Side-chain replacements in a minibinder against an HTH iclR-type domain-containing protein

The target was an HTH iclR-type domain-containing protein: MLAQRTRTFLCQIARQARPITYQALAKALDLSPPNTIHQLTTALECLIEEDANAGHPLIATLVVSKGRGGLPARGFFDCARRVGRFDGSLSDPDGAFFYAAEFKLADTFWRRA

The starting minibinder was: MRRMKMRIGKYDLLVLEELDPDGELLRLVALRNVETNLINVSLFPEKAGLNLEQSIELAIKHMRAAEEKARRQ

The two are predicted to dock like this:
């Protein structure tokens, strides 16, 4: 349920070529305390697994931390590694190179969905 | 579908190929200058008619333009 609502919303914002923060996404999905971050994280990990299994770009790249650099949270990279999408090669310790490529591909791919 | 990693000179290179929902190929060539950490991403739809080598050559040209713009700032 939440994963499907999340995918639907992210497909709409992909058409705007912009990431959204975790906080803004939780608000847009009308998530209520407590455990808002855990609810959203669980939904996003489900989407990562679905996209990886389907051979599609990871739509979850559209969701970023508000912190410095504007990257997804570490949980995104841990999940992407678990499903075989991110291995840290090319001397990319914070995942910025992987993220730049995956975001552009996902934004383009899901914009058309 | 396809994900390729390589190094060309000072550039780390990532090529991603995916079929869009309409079944047409999307090829992405991402470059990182390992000396400056500048990243540039070029996207080539199937209608561009470029093979892999041509895509990489054009992506490097795009990166060099981005590097020149960054140098002027």
């Amino acid at each position: 349920m939440l994963a499907q609502r999340t995918r639907t919303f992210l497909c709409q914002i992909a058409r705007q070529a912009r990431p959204i923060t975790y906080q803004a996404l939780a608000k847009a999905l009308d998530l209520s305390p407590p455990n808002t971050i855990h609810q959203l994280t669980t939904a996003l990990e489900c989407l990562i697994e679905e996209d990886a299994n389907a051979g599609h770009p990871l739509i979850a790249t559209l969701v970023v931390s508000k912190g410095r650099g504007g990257l997804p949270a570490r949980g995104f990279f841990d999940c992407a590694r678990r499903v075989g999408r991110f291995d840290g090669s090319l001397s990319d310790p914070d995942g910025a190179f992987f993220y730049a490529a995956e975001f552009k591909l996902a934004d383009t791919f899901w914009r058309r969905a | 579908m396809r994900r390729m990693k390589m190094r060309i000179g000072k550039y780390d290179l990532l090529v991603l190929e995916e079929l869009d929902p309409d079944g047409e190929l999307l090829r992405l060539v991402a470059l990182r200058n390992v000396e400056t950490n500048l990243i540039n991403v070029s996207l080539f739809p199937e209608k561009a008619g470029l093979n892999l080598e041509q895509s990489i050559e054009l992506a490097i040209k795009h990166m060099r333009a981005a590097e020149e713009k960054a140098r002027r700032q």

All structures and effects were obtained by computation, and none was measured experimentally.

Step 1 made the binder replacements K5Y/E18W. In strand 1, K5 had formed a salt bridge with target D87, hydrogen-bonded to S89 and touched L90; in strand 2, E18 had rested against target P57, L105 and F109. Calculations indicated that the pair disfavored complex formation, so the starting design remained the parent, the best design so far. Y5 kept only the L90 contact and W18 lost P57. Either loss could have mattered.

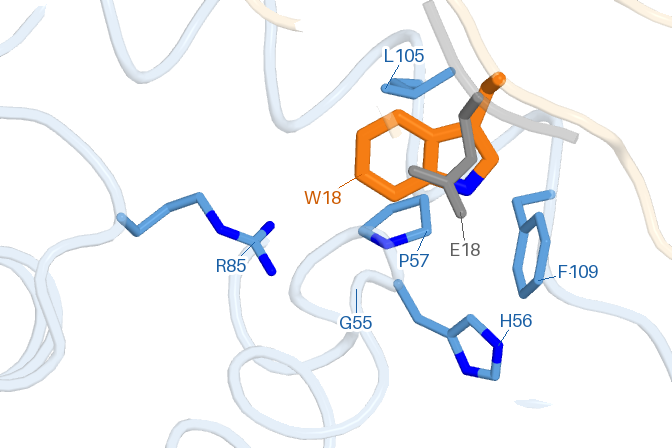
E18W near target P57, L105 and F109, with the old side chain gray, the new one orange and target residues blue. These views use one predicted model apiece and draw its polar contacts as dashes; the description keeps to bonds found in a majority of the models.

Step 2 tried L43S in strand 4, where leucine had lain against target K104 and T108. Predicted binding fell behind the parent's. Serine only grazed K104, and binder L28 lost target A101, suggesting that a small polar group could not supply the leucine's nonpolar packing.

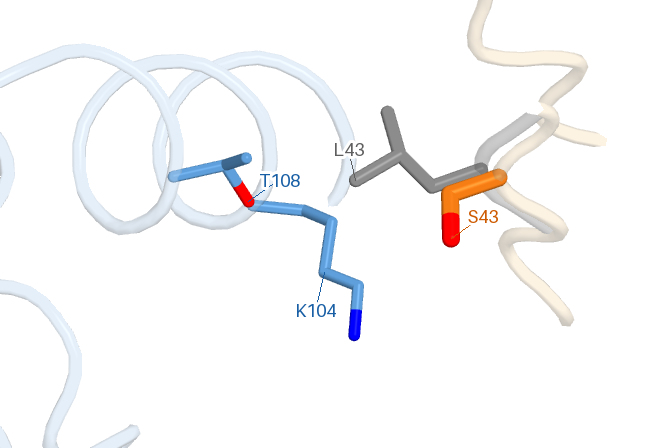
L43S beside target K104 and T108.

Step 3 combined K5R/D12H. K5 had contacted target D87, S89 and L90, and D12 in strand 2 had also touched L90. The modelled binder held the target more loosely than the parent did. R5 retained just the salt bridge, H12 brushed target F97, and binder R32 lost its hydrogen bond to the L90 backbone. Preserving the charge pair was apparently not enough.

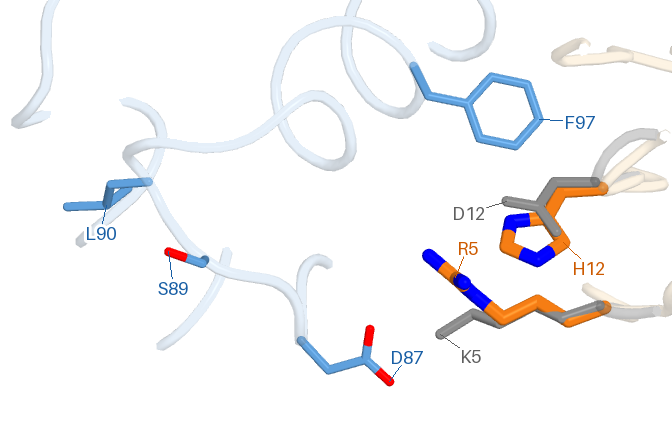
K5R/D12H with target D87, S89, L90 and F97.

Step 4 introduced E18H at the glutamate lying against target P57, L105 and F109. Computed binding strength persisted, and the parent was kept. Histidine retained those contacts, reached target H56 and hydrogen-bonded to the G55 backbone. The contacts did not explain the lack of a gain.

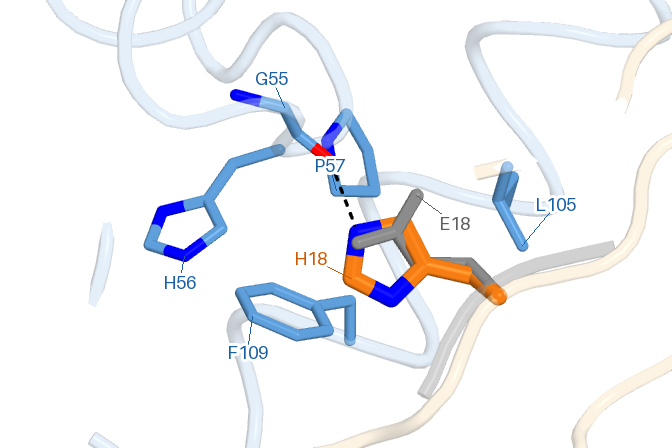
E18H among target G55, H56, P57, L105 and F109.

Step 5 paired R3D/K5Y in strand 1. R3 had formed a salt bridge with target E102 while lying against the like-charged R85; K5 had engaged target D87, S89 and L90. Predicted target engagement was greatly reduced. The variant could not be placed reliably, leaving its contacts unknown. Aspartate might have been repelled by E102, although its effect could not be separated from the tyrosine's.

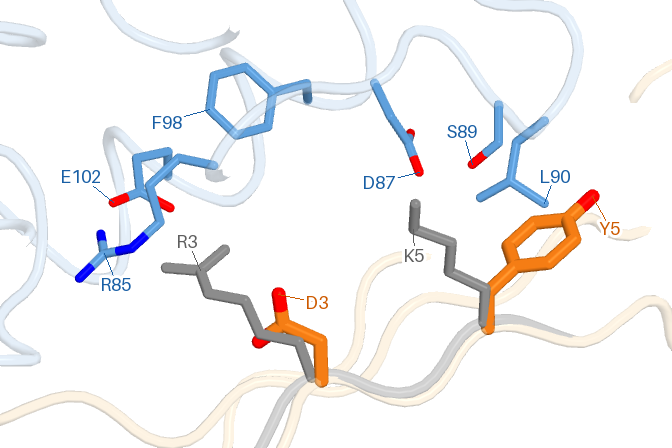
R3D/K5Y laid onto the parent's pose, near target R85, D87 and E102.

Step 6 made L16I in strand 2, where leucine had touched the target's helical A101 and L105. Binding was expected to increase, and this variant became the parent. I16 touched only L105, and binder D12 gained a hydrogen bond to target S91. Binder K5 and D12 lost target L90, and binder E18 lost L105. Beta-branched isoleucine may have suited the strand better, but the contacts alone gave no clear reason.

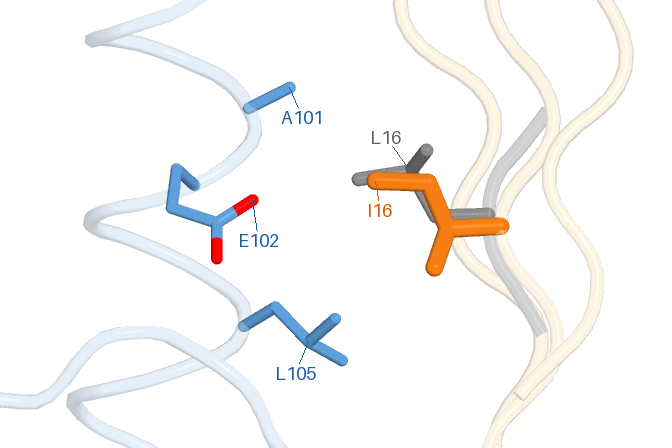
L16I facing target A101, E102 and L105.

Step 7 tested R3Y, replacing the arginine that touched target R85 and paired with E102. By calculation, it strongly disfavored complex formation. Tyrosine found no lasting contact, and binder D12 lost its bond to target S91. Arginine's reach and its charge pairing with E102 probably outweighed any repulsion from R85.

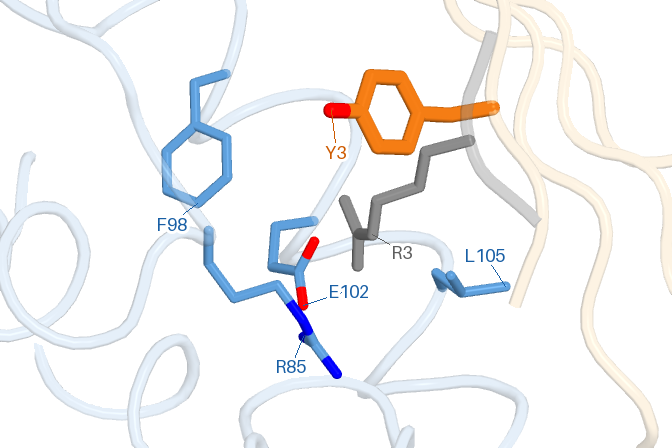
R3Y near target R85, F98 and E102.

Step 8 placed V41D in strand 4, where valine had sat against target A100 and K104. This was a large setback in predicted binding. D41 made only a backbone hydrogen bond with K104, while binder M1, E18 and I39 lost target P57, F109 and A96, respectively. Burying a carboxylate against this largely nonpolar patch was probably costly, even beside a lysine.

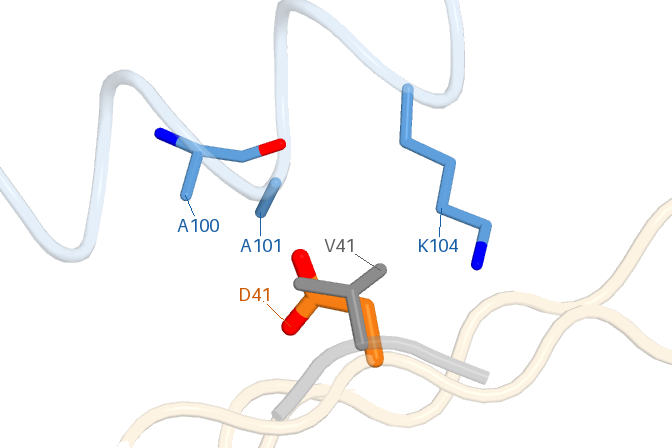
V41D opposite target A100, A101 and K104.

Step 9 tried R32K in strand 3. In this parent, arginine had touched target S91 and F97 and hydrogen-bonded to the S91 backbone. The modelled grip was about as tight as before, and the replacement was not kept. Lysine preserved the hydrogen bond and the F97 contact, so either long, basic side chain seemed adequate.

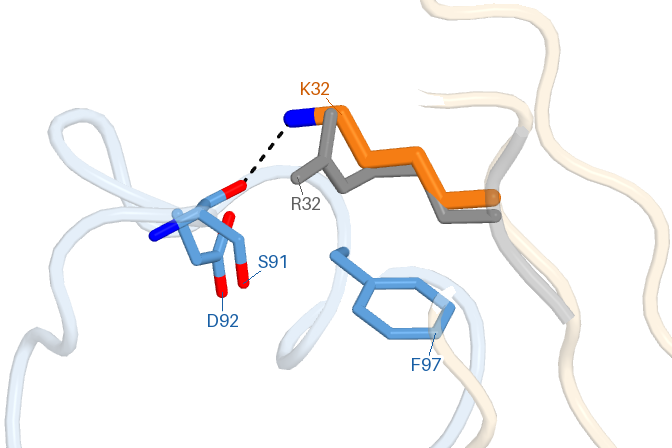
R32K beside target S91, D92 and F97.

Step 10 made L31M at a strand 3 leucine that only skimmed target F97. Predicted binding strength held level, and the parent stayed. Methionine was equally peripheral, which probably explained the tolerance, although binder A30 gained contact with target A101.

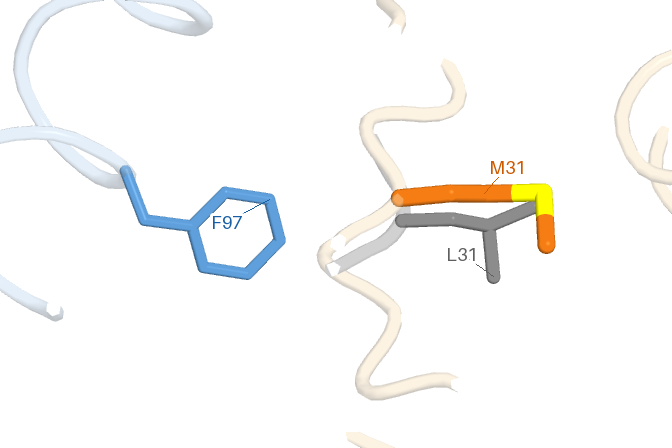
L31M near target F97.

Step 11 combined L26Y/A30L in strand 3, where L26 had touched target T108 and A30 had touched target F97. Computed engagement dropped sharply. No dependable arrangement of the complex emerged. Both replacements added bulk and might have crowded the target helix, but neither could be singled out.

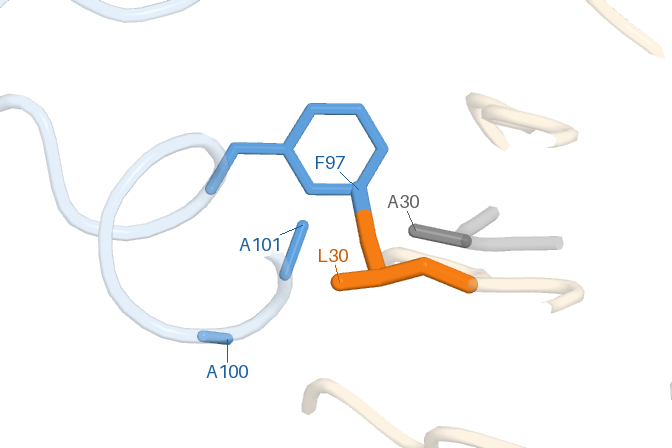
A30L with target F97, A100 and A101.

Step 12 introduced E18Q, where glutamate by then touched only target P57 and F109. Binding was expected to rise, and the variant became the parent. Glutamine kept both contacts, recovered target L105 and hydrogen-bonded to the G55 backbone. Its neutral amide could donate a bond that a carboxylate could not. Histidine had made a G55 bond without benefit in an earlier parent, so shape or context probably mattered too.

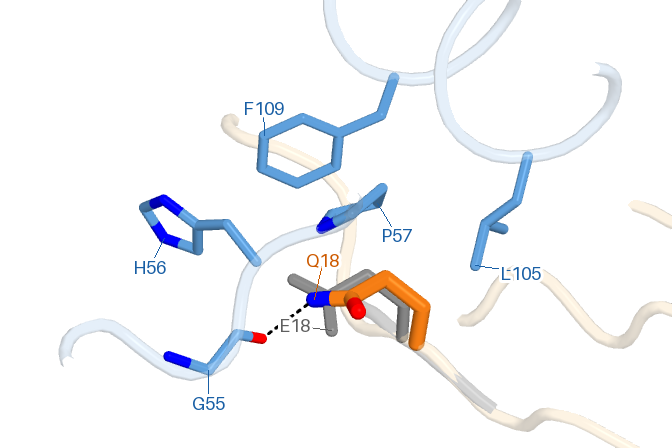
E18Q among target G55, P57, L105 and F109.

Step 13 paired M1S/D20A. The terminal M1 had lain against target H56, P57 and R85, while D20 in strand 2 had grazed target F109. Calculations indicated that the pair favored complex formation, and both replacements were carried forward. S1 lightly touched target G55, as A20 did target F109 and R112. Binder P21 gained target R112 and A113, and binder D22 formed a salt bridge with R112. A better-seated binder loop may have explained the gain, though neither replacement was tested alone.

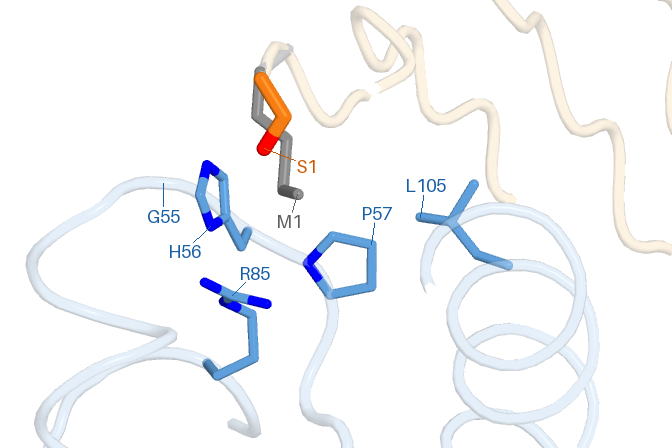
M1S near target G55, H56, P57 and R85.

Step 14 tested K5Y/P21W. K5 had paired with target D87, and the loop residue P21 had nestled against target F109, R112 and A113. Predicted binding fell far behind the parent's. The binder adopted a different pose, with Y5 brushing target F97 and W21 making no stable contact. Tryptophan may have fitted poorly where compact proline had sat, but K5Y could also have contributed.

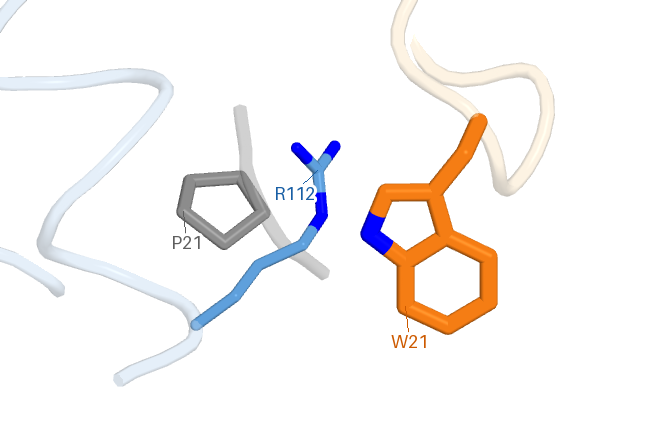
P21W near target R112, with the parent laid onto the variant's pose.

Step 15 made K5R/R32N. K5 had paired with target D87; R32 had bonded to the target's S91 backbone and touched F97. The variant was modelled to hold on about as tightly as the parent, which was retained. R5 scarcely reached D87, and N32 kept only F97, suggesting that both polar links were dispensable in this setting.

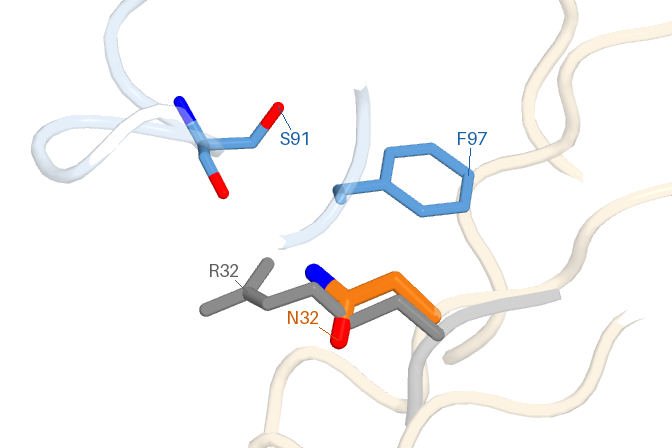
R32N beside target S91 and F97.

Step 16 combined D22Y/V41I. The loop residue D22 had paired with target R112, and V41 had rested on target A100, A101 and K104. Computed binding strength shrank, and the pair was dropped. I41 kept valine's contacts, but Y22 found no steady partner, binder P21 and E24 both lost R112, and P21 also lost target A113. Target D94 gained a salt bridge with binder R32 but lay near the like-charged binder D12. The loop's losses seemed the likelier cause, though this was not isolated.

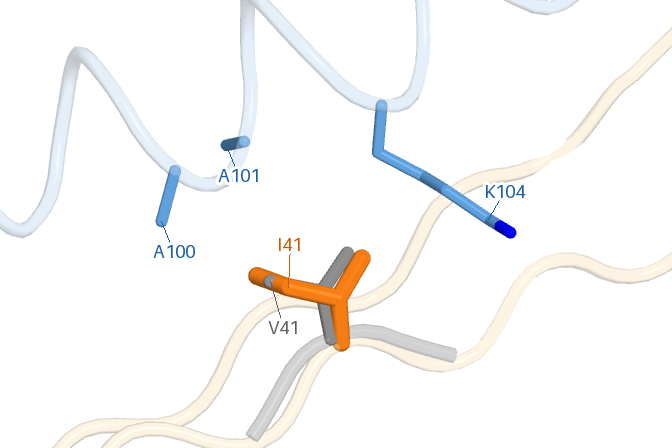
V41I opposite target A100, A101 and K104.

Step 17 tried L19P in strand 2, where leucine had made only glancing contact with target F109. Binding was expected to stay level, and the parent was kept. Proline remained similarly marginal. It often disrupts strands, but this position may have been peripheral enough to tolerate it.

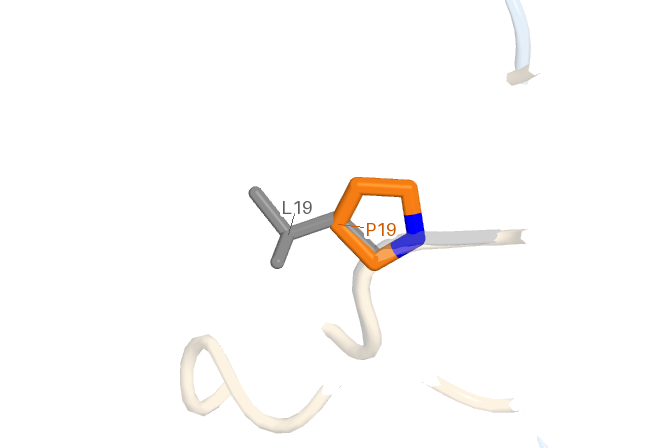
L19P, with no target residue close enough to be drawn.

The best design overall came from step 13, carried M1S/L16I/E18Q/D20A, and was predicted to bind far better than the start: SRRMKMRIGKYDLLVIEQLAPDGELLRLVALRNVETNLINVSLFPEKAGLNLEQSIELAIKHMRAAEEKARRQ

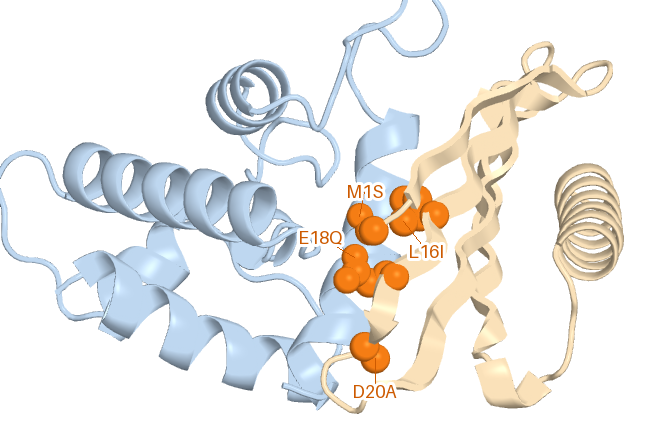
The final complex, with the target pale blue, the binder pale orange and side chains differing from the start as orange spheres.

Overall, the predictions favored a nonpolar sheet face against the target's helical stretch from A96 to F109, supplied by binder L14, I16, L28, A30, I39, V41 and L43. Isoleucine was preferred to leucine at position 16. Around this face, they favored binder R3 paired with target E102, a neutral Q18 reaching target G55, and a loop presenting compact P21 and acidic D22, with nearby E24, to target R112. Small residues at binder positions 1 and 20 helped as a pair, while positions 19, 31 and 32 tolerated the replacements tried.

The predictions argued against losing the binder's arginine at 3, placing an acid at 41 or putting a small polar residue at 43. Aromatics at 5, 21, 22 and 26, histidine at 12, tryptophan at 18 and leucine at 30 also warranted caution, although each was seen only in a paired replacement.